Nanobody mutations against a Sel1 repeat protein

The starting design was a 124-residue nanobody modelled with all three CDR loops against a mostly helical surface of a Sel1 repeat family protein from Akkermansiaceae. Every structure and verdict on binding here was computed, with no experiment behind it.

Target sequence: MKDDSETEYELGAKAFREGRAGEGAEHLRRAAFAGHAEAQNQLARIYFAQTRSRDDIGRLEAAAQSGDHVAMFVLAMCFIDGKLIDKDTDKAMTVLQHAAKRGNLMAASMLRGTQAS

Starting nanobody: DVQLVESGGGLVHPGGSLRLSCAASGRTFSLFSMGWFRQAPGKDREFVAAILLVTGITYYADSVQGRFTISRDNDKNSVYLQMNSLKPEDTAVYYCAAPSLYGNLDRSEDYAYWGRGTQVTVSS

Folding the sequences together gives this model.
Amino acid sequence: MKDDSETEYELGAKAFREGRAGEGAEHLRRAAFAGHAEAQNQLARIYFAQTRSRDDIGRLEAAAQSGDHVAMFVLAMCFIDGKLIDKDTDKAMTVLQHAAKRGNLMAASMLRGTQAS
Amino acid sequence: DVQLVESGGGLVHPGGSLRLSCAASGRTFSLFSMGWFRQAPGKDREFVAAILLVTGITYYADSVQGRFTISRDNDKNSVYLQMNSLKPEDTAVYYCAAPSLYGNLDRSEDYAYWGRGTQVTVSS
Repeated sequence: MKDDSETEYELGAKAFREGRAGEGAEHLRRAAFAGHAEAQNQLARIYFAQTRSRDDIGRLEAAAQSGDHVAMFVLAMCFIDGKLIDKDTDKAMTVLQHAAKRGNLMAASMLRGTQAS
Repeated sequence: DVQLVESGGGLVHPGGSLRLSCAASGRTFSLFSMGWFRQAPGKDREFVAAILLVTGITYYADSVQGRFTISRDNDKNSVYLQMNSLKPEDTAVYYCAAPSLYGNLDRSEDYAYWGRGTQVTVSS
């Protein structure tokens, strides 16, 4: 029996295959916020693809502020790479801690990696 | 820790203007937004305005929309509240505040850091 997050992920995948990107993204967000690991990864890739300029950072910041932990993760990566906003690893680590606390699995994995160093 | 210090309060006539300032110091890298709350005598503290510090996106309570403008100067770790067209109802102690990264910008319970407040009195 599939849980709700797997069902939402599959509905999102179907919508994307059928060319309904808006509907697909909606389902993907629901799956990601329910803890679905691949949904989180895929949503992050979509957010990265949409973040091409400093103006795009505003959308990430607003989403992160509203609790979107995948947007928090992507924003943290922008602080780390320093291409669109000034590099700031202290801010990045703070955002990653918040994202992990909210259930972001990529943020949790990165924080474990920095402890191992 | 972060410390917040407000200034700029005072007495003005209805229709007048004031500009409040808030300077942040200490571990300011932990701040991603800052805002203003106000508290009139006998009332609960209420949200006024907030600003996101990376890009400057702003939020306002309905009662001040169009009259108040929040802005920031990241080099000085400061935010400002320009208050125009002031009304007697705007009389309150105004508090600068900064929330944790998580939470609603209009809920005082989600704010971790608070200034001591500055009095604004609008009276004929």

Numbering is sequential along each chain rather than by an antibody scheme. CDR1 lay over the target helix carrying D90 to V95, CDR2 gathered around target E61, and CDR3 reached target Q65, M72 and H98. Each round made one mutation in the nanobody and was compared with the best design so far.

The first round tried L52->F in CDR2, where the leucine rested against target E61 and Q65. The predicted outcome was a large loss of binding. The complex could not be modelled reliably, perhaps because a rigid ring needed more room than the helix allowed.

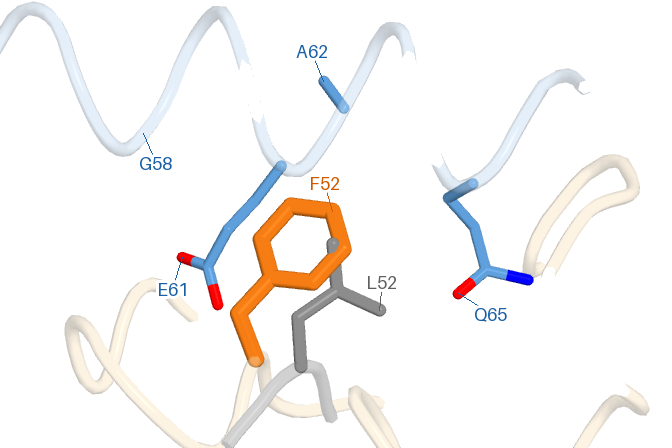
L52->F near target G58, E61, A62 and Q65, with the old side chain gray, the new one orange and target residues blue. Throughout, dashed lines are the polar contacts of just the one model drawn; only those that persist from model to model count as bonds in the text.

F29->L changed a CDR1 residue that leaned on target D90 and hydrogen bonded through its backbone to target K91. In a word, the prediction was worse, and by a lot. No dependable placement emerged, and the original contacts do not explain why.

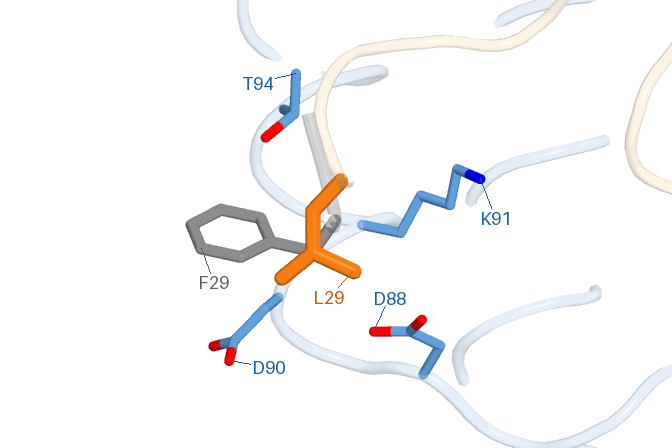
F29->L beside target D88, D90, K91 and T94.

D110->S replaced a CDR3 aspartate that had no lasting contact with the target. The modelled interface was plausibly more stable, and the mutation was kept. The serine made no lasting contact either, so any benefit was presumably indirect, through loop shape or the removal of a negative charge.

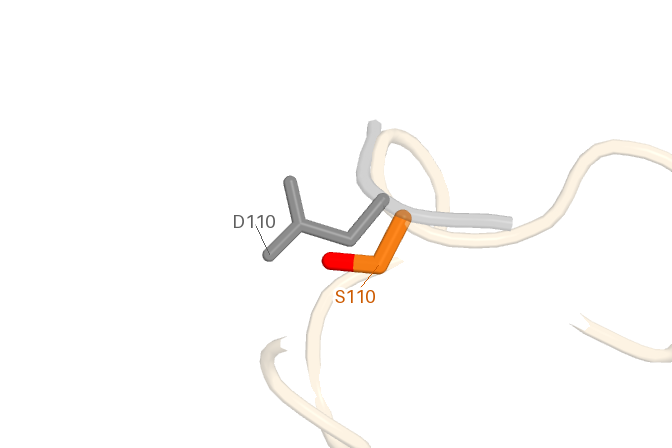
D110->S, with no target residue close enough to draw.

I57->L altered the CDR2 isoleucine lying against target G58. The nanobody's predicted hold was weaker. Leucine still reached G58, but a glycine leaves the helix backbone exposed, and isoleucine's branching may have fitted that shallow surface more closely.

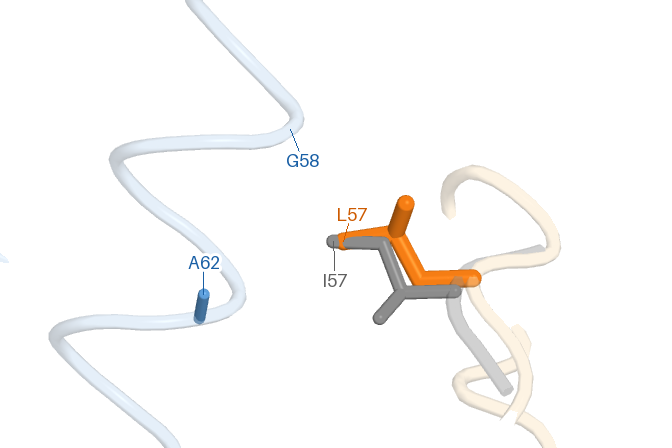
I57->L next to target G58 and A62.

I57->Y put an aromatic ring in place of the same isoleucine over target G58. Predicted binding dropped sharply. The nanobody's position became uncertain, suggesting that the ring was too bulky for this spot.

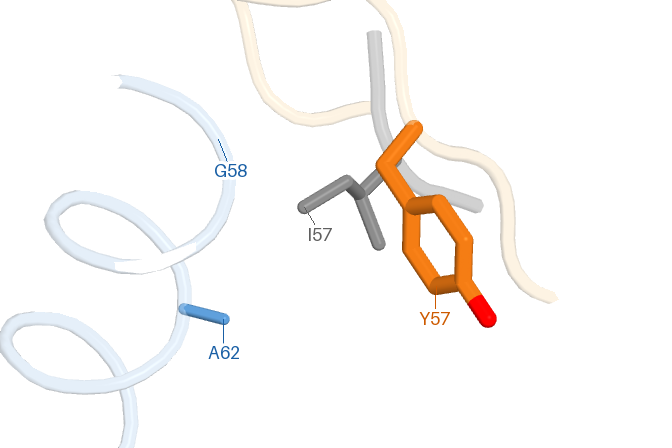
I57->Y next to target G58 and A62.

L105->Q changed a CDR3 leucine that sat against target Q65. The computed outcome was a large loss of binding, with no trustworthy model of the complex. Leucine may have supplied a nonpolar cover for Q65 that a flexible amide could not.

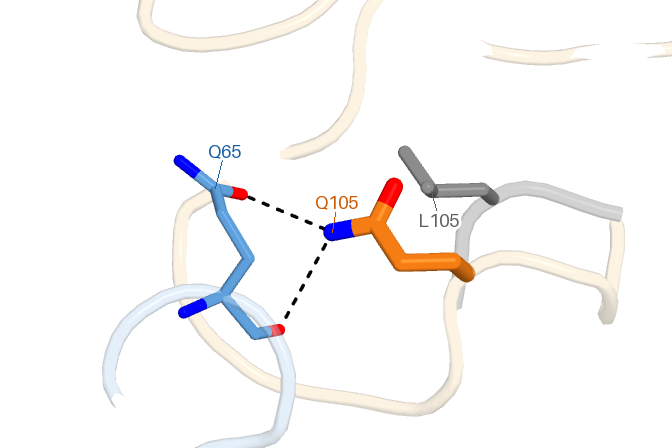
L105->Q alongside target Q65.

G103->H added a side chain to a CDR3 glycine whose backbone hydrogen bonded to target Q65. The prediction, in a word, was worse. Histidine preserved that bond, so the cost may have come from crowding or from restricting the backbone angles open to glycine.

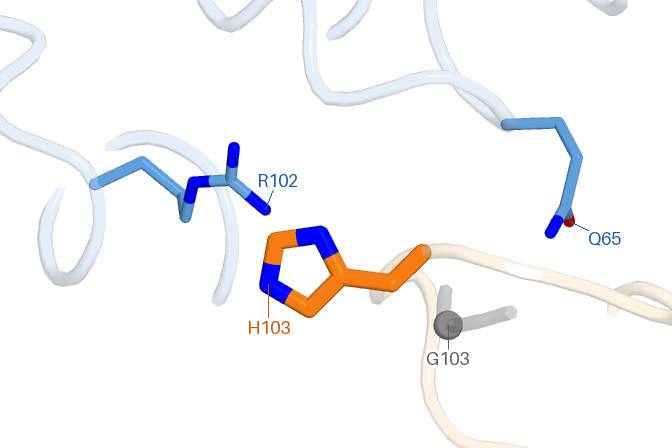
G103->H near target Q65 and R102.

F29->S returned to the CDR1 phenylalanine, with its contact to target D90 and backbone bond to target K91. The predicted interface was plausibly more stable, and the mutation joined D110->S in the best design so far. Serine kept the K91 bond and gave up the D90 contact, while nanobody Y102 gained a contact with target V95. A small polar group may suit these charged neighbours better than either phenylalanine or leucine.

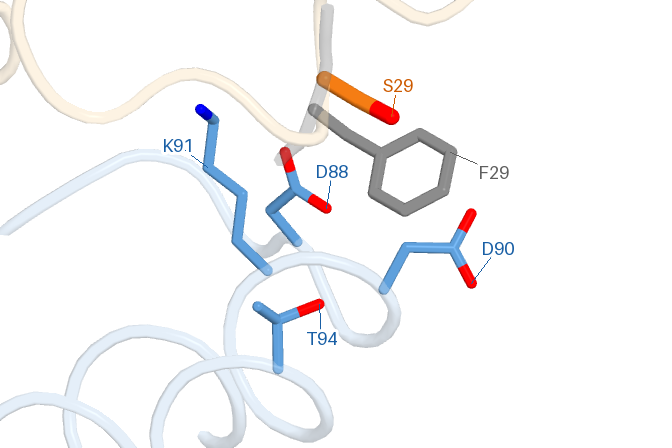
F29->S beside target D88, D90, K91 and T94.

L105->T put a shorter, branched residue in place of the leucine against target Q65. The modelled hold on the target was much weaker. Threonine still met Q65, and nanobody V54 gained a backbone hydrogen bond to target R54, but these apparently could not replace leucine's larger nonpolar surface.

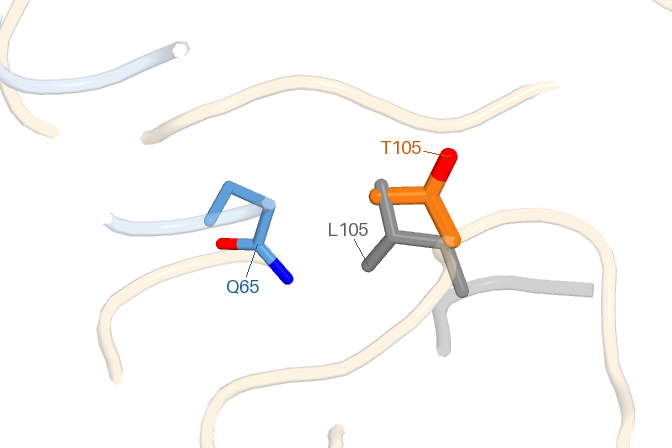
L105->T alongside target Q65.

Y59->S shortened a CDR2 tyrosine that only grazed target A62. Predicted binding fell steeply, and no reliable arrangement was found. So light a contact hardly explains this, though the ring may have supported neighbouring nanobody residues.

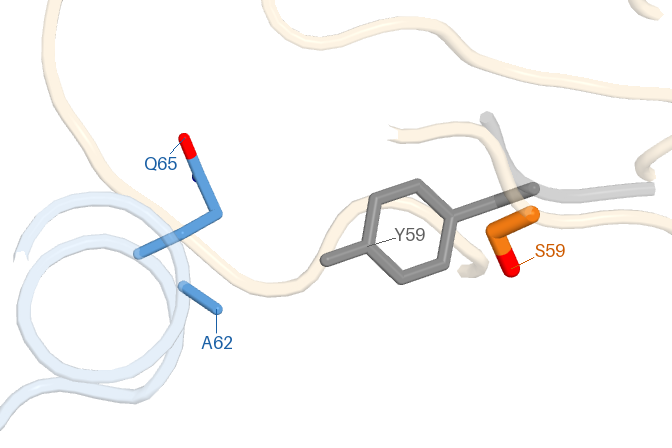
Y59->S near target A62 and Q65.

Y59->R swapped that tyrosine at the edge of target A62 for a long, charged residue. The predicted outcome was a loss of binding. Arginine found no stable partner on the target, and although nanobody T55 gained contact with target E61, nanobody Y102 lost target V95. Its length may have replaced some of the ring's support, which would explain why it cost less than serine.

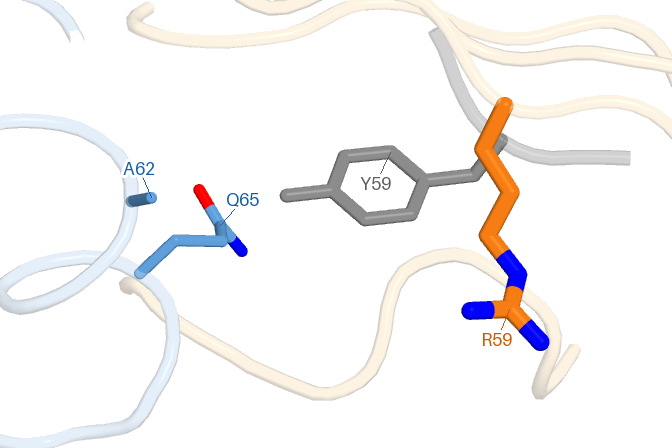
Y59->R near target A62 and Q65.

L105->A trimmed the leucine beside target Q65 to a methyl group. In short, the prediction was much worse. Alanine only brushed Q65, and together with the glutamine and threonine results this suggested a need for both reach and hydrophobicity.

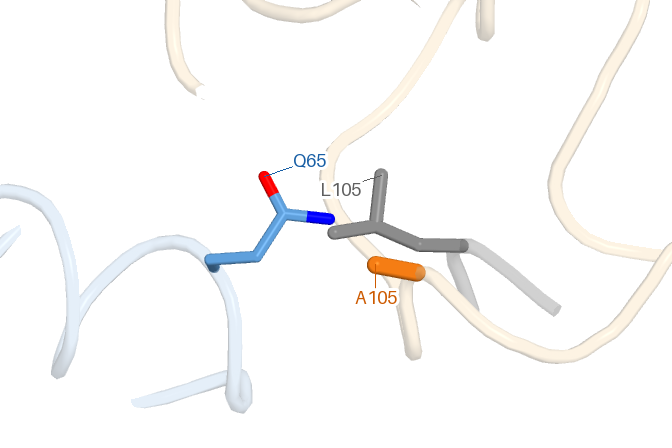
L105->A alongside target Q65.

V54->A changed a CDR2 valine that lay against target E61 and hydrogen bonded to it through the backbone. The computed interface was plausibly far less stable, and the nanobody could not be placed with confidence. Alanine can make the same backbone bond, so valine's extra methyl groups probably helped seat the loop.

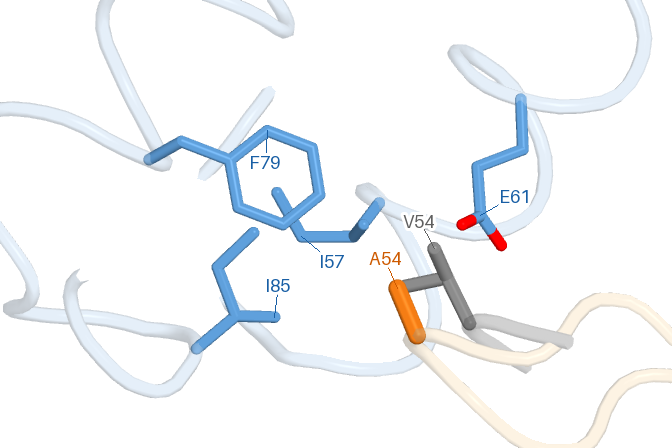
V54->A among target I57, E61, F79 and I85.

I57->D put a negative charge in place of the nanobody isoleucine over target G58. The predicted hold was much weaker, with no dependable model of the complex. Covering a carboxylate is costly without a partner, and the three substitutions here pointed to a preference for isoleucine's shape and nonpolar character.

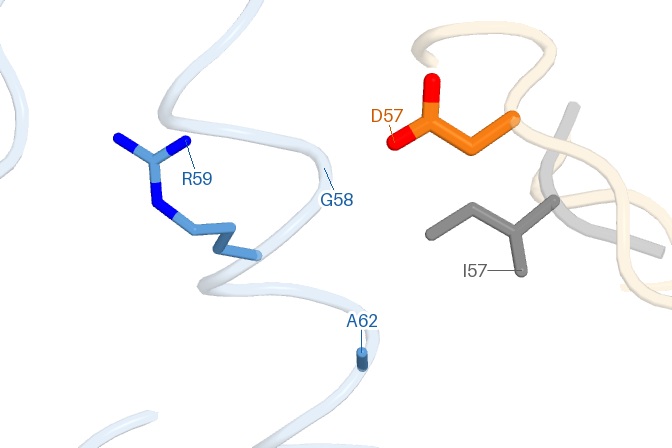
I57->D near target G58, R59 and A62.

Y102->F removed the hydroxyl from a CDR3 tyrosine that by then touched target A64, Q65, M72, V95 and H98, with a backbone hydrogen bond to H98. Predicted binding dropped. Phenylalanine retained all of this and added a backbone bond to target R102, so the contacts do not explain the loss.

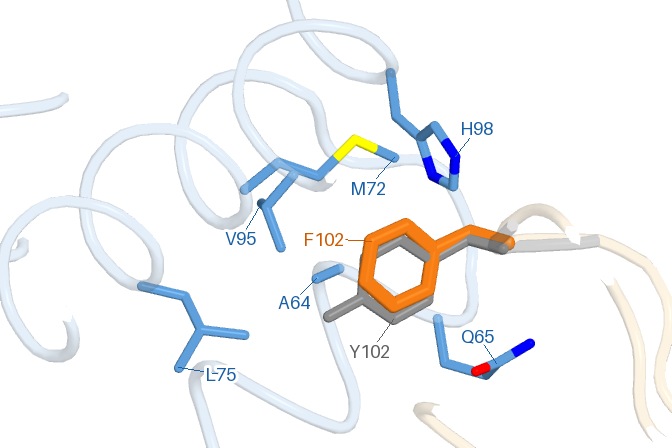
Y102->F among target A64, Q65, M72, L75, V95 and H98.

F32->P replaced the CDR1 ring nestled among target F79, K91, T94 and V95. The expected outcome was a large loss of binding. Proline made only glancing contact with target E61 and K91, probably leaving this largely nonpolar patch uncovered while also constraining the loop.

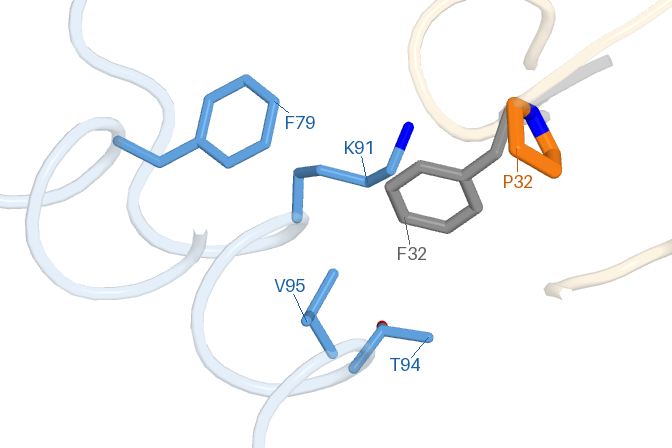
F32->P facing target F79, K91, T94 and V95.

F32->Y added a hydroxyl to that ring among target F79, K91, T94 and V95. Summed up, the prediction was much worse. Tyrosine kept the other contacts but lost F79, suggesting that the patch had little room for a polar tip.

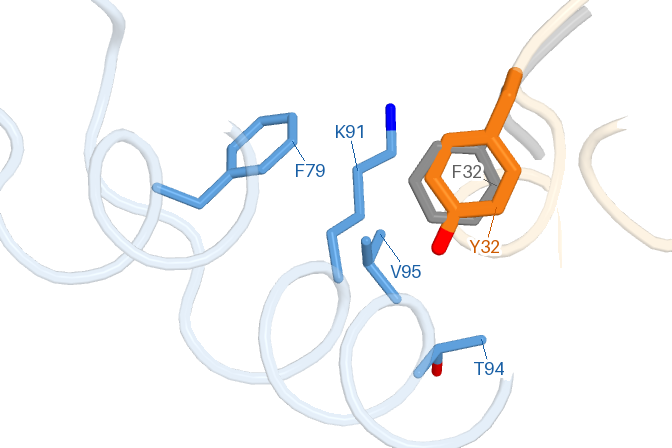
F32->Y facing target F79, K91, T94 and V95.

Y102->G removed the whole side chain that touched target A64, Q65, M72, V95 and H98, at the position whose backbone bonded to H98. The modelled interface was plausibly more stable, and the mutation was kept. Glycine traded those contacts for hydrogen bonds from its backbone to the backbone of target Q65 and to target R102. Nanobody S33 gained a hydrogen bond to target Q65, L52 reached target A62, and the L53 backbone bonded to target E61, while S29 lost its bond to target K91. Removing the ring, which phenylalanine had retained, may have let the loops settle closer to the helix.

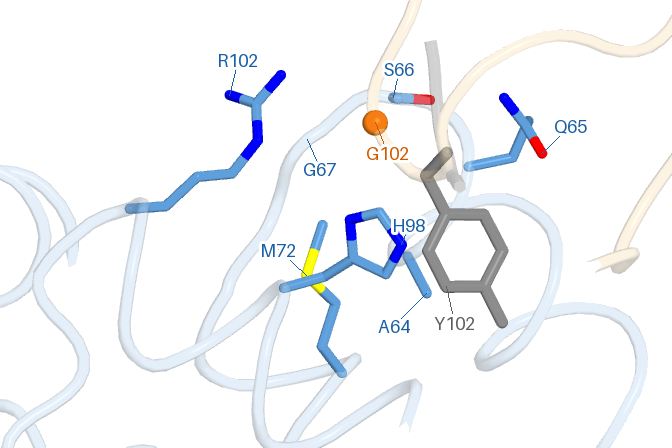
Y102->G among target A64, Q65, S66, G67, M72, H98 and R102.

The best design overall was F29->S/Y102->G/D110->S. It was predicted to bind far better than the starting design, and its interface was modelled with confidence.

Final nanobody: DVQLVESGGGLVHPGGSLRLSCAASGRTSSLFSMGWFRQAPGKDREFVAAILLVTGITYYADSVQGRFTISRDNDKNSVYLQMNSLKPEDTAVYYCAAPSLGGNLDRSESYAYWGRGTQVTVSS

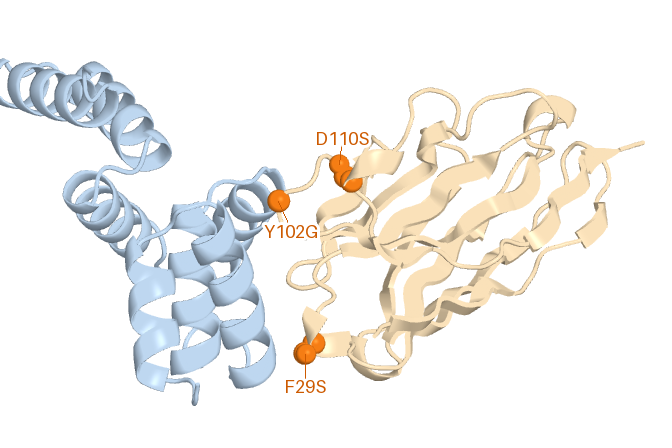
The whole final complex, with the target pale blue, the nanobody pale orange and side chains that differ from the start as orange spheres.

The predictions favor a binder that fits closely around target E61 and Q65. In the final model, E61 hydrogen bonded to the backbones of nanobody L53, V54 and T55 and to the T55 side chain, while Q65 bonded to nanobody S33, G102 and G103. Nonpolar side chains surrounded this network: nanobody L52 against target E61, A62 and Q65, V54 reaching target F79 and I85, I57 over target G58, and L105 against target Q65. Further along, nanobody F32 covered target K91, T94 and V95, the L31 backbone bonded to K91, and L101, which was never varied, lay against target Q65, M72, V95 and H98.

On the nanobody, the predictions favor keeping phenylalanine at 32, leucine at 52 and 105, valine at 54, isoleucine at 57 and tyrosine at 59, with serine at 29 and 110 and glycine at 102 and 103. They argue against rings at 52, 57, 102 and 103, leucine at 29, a charge at 57, proline or tyrosine at 32, and smaller residues at 54, 59 and 105. Even near matches such as I57->L and F32->Y lost predicted binding, so this surface appears to select for exact shape as well as chemistry.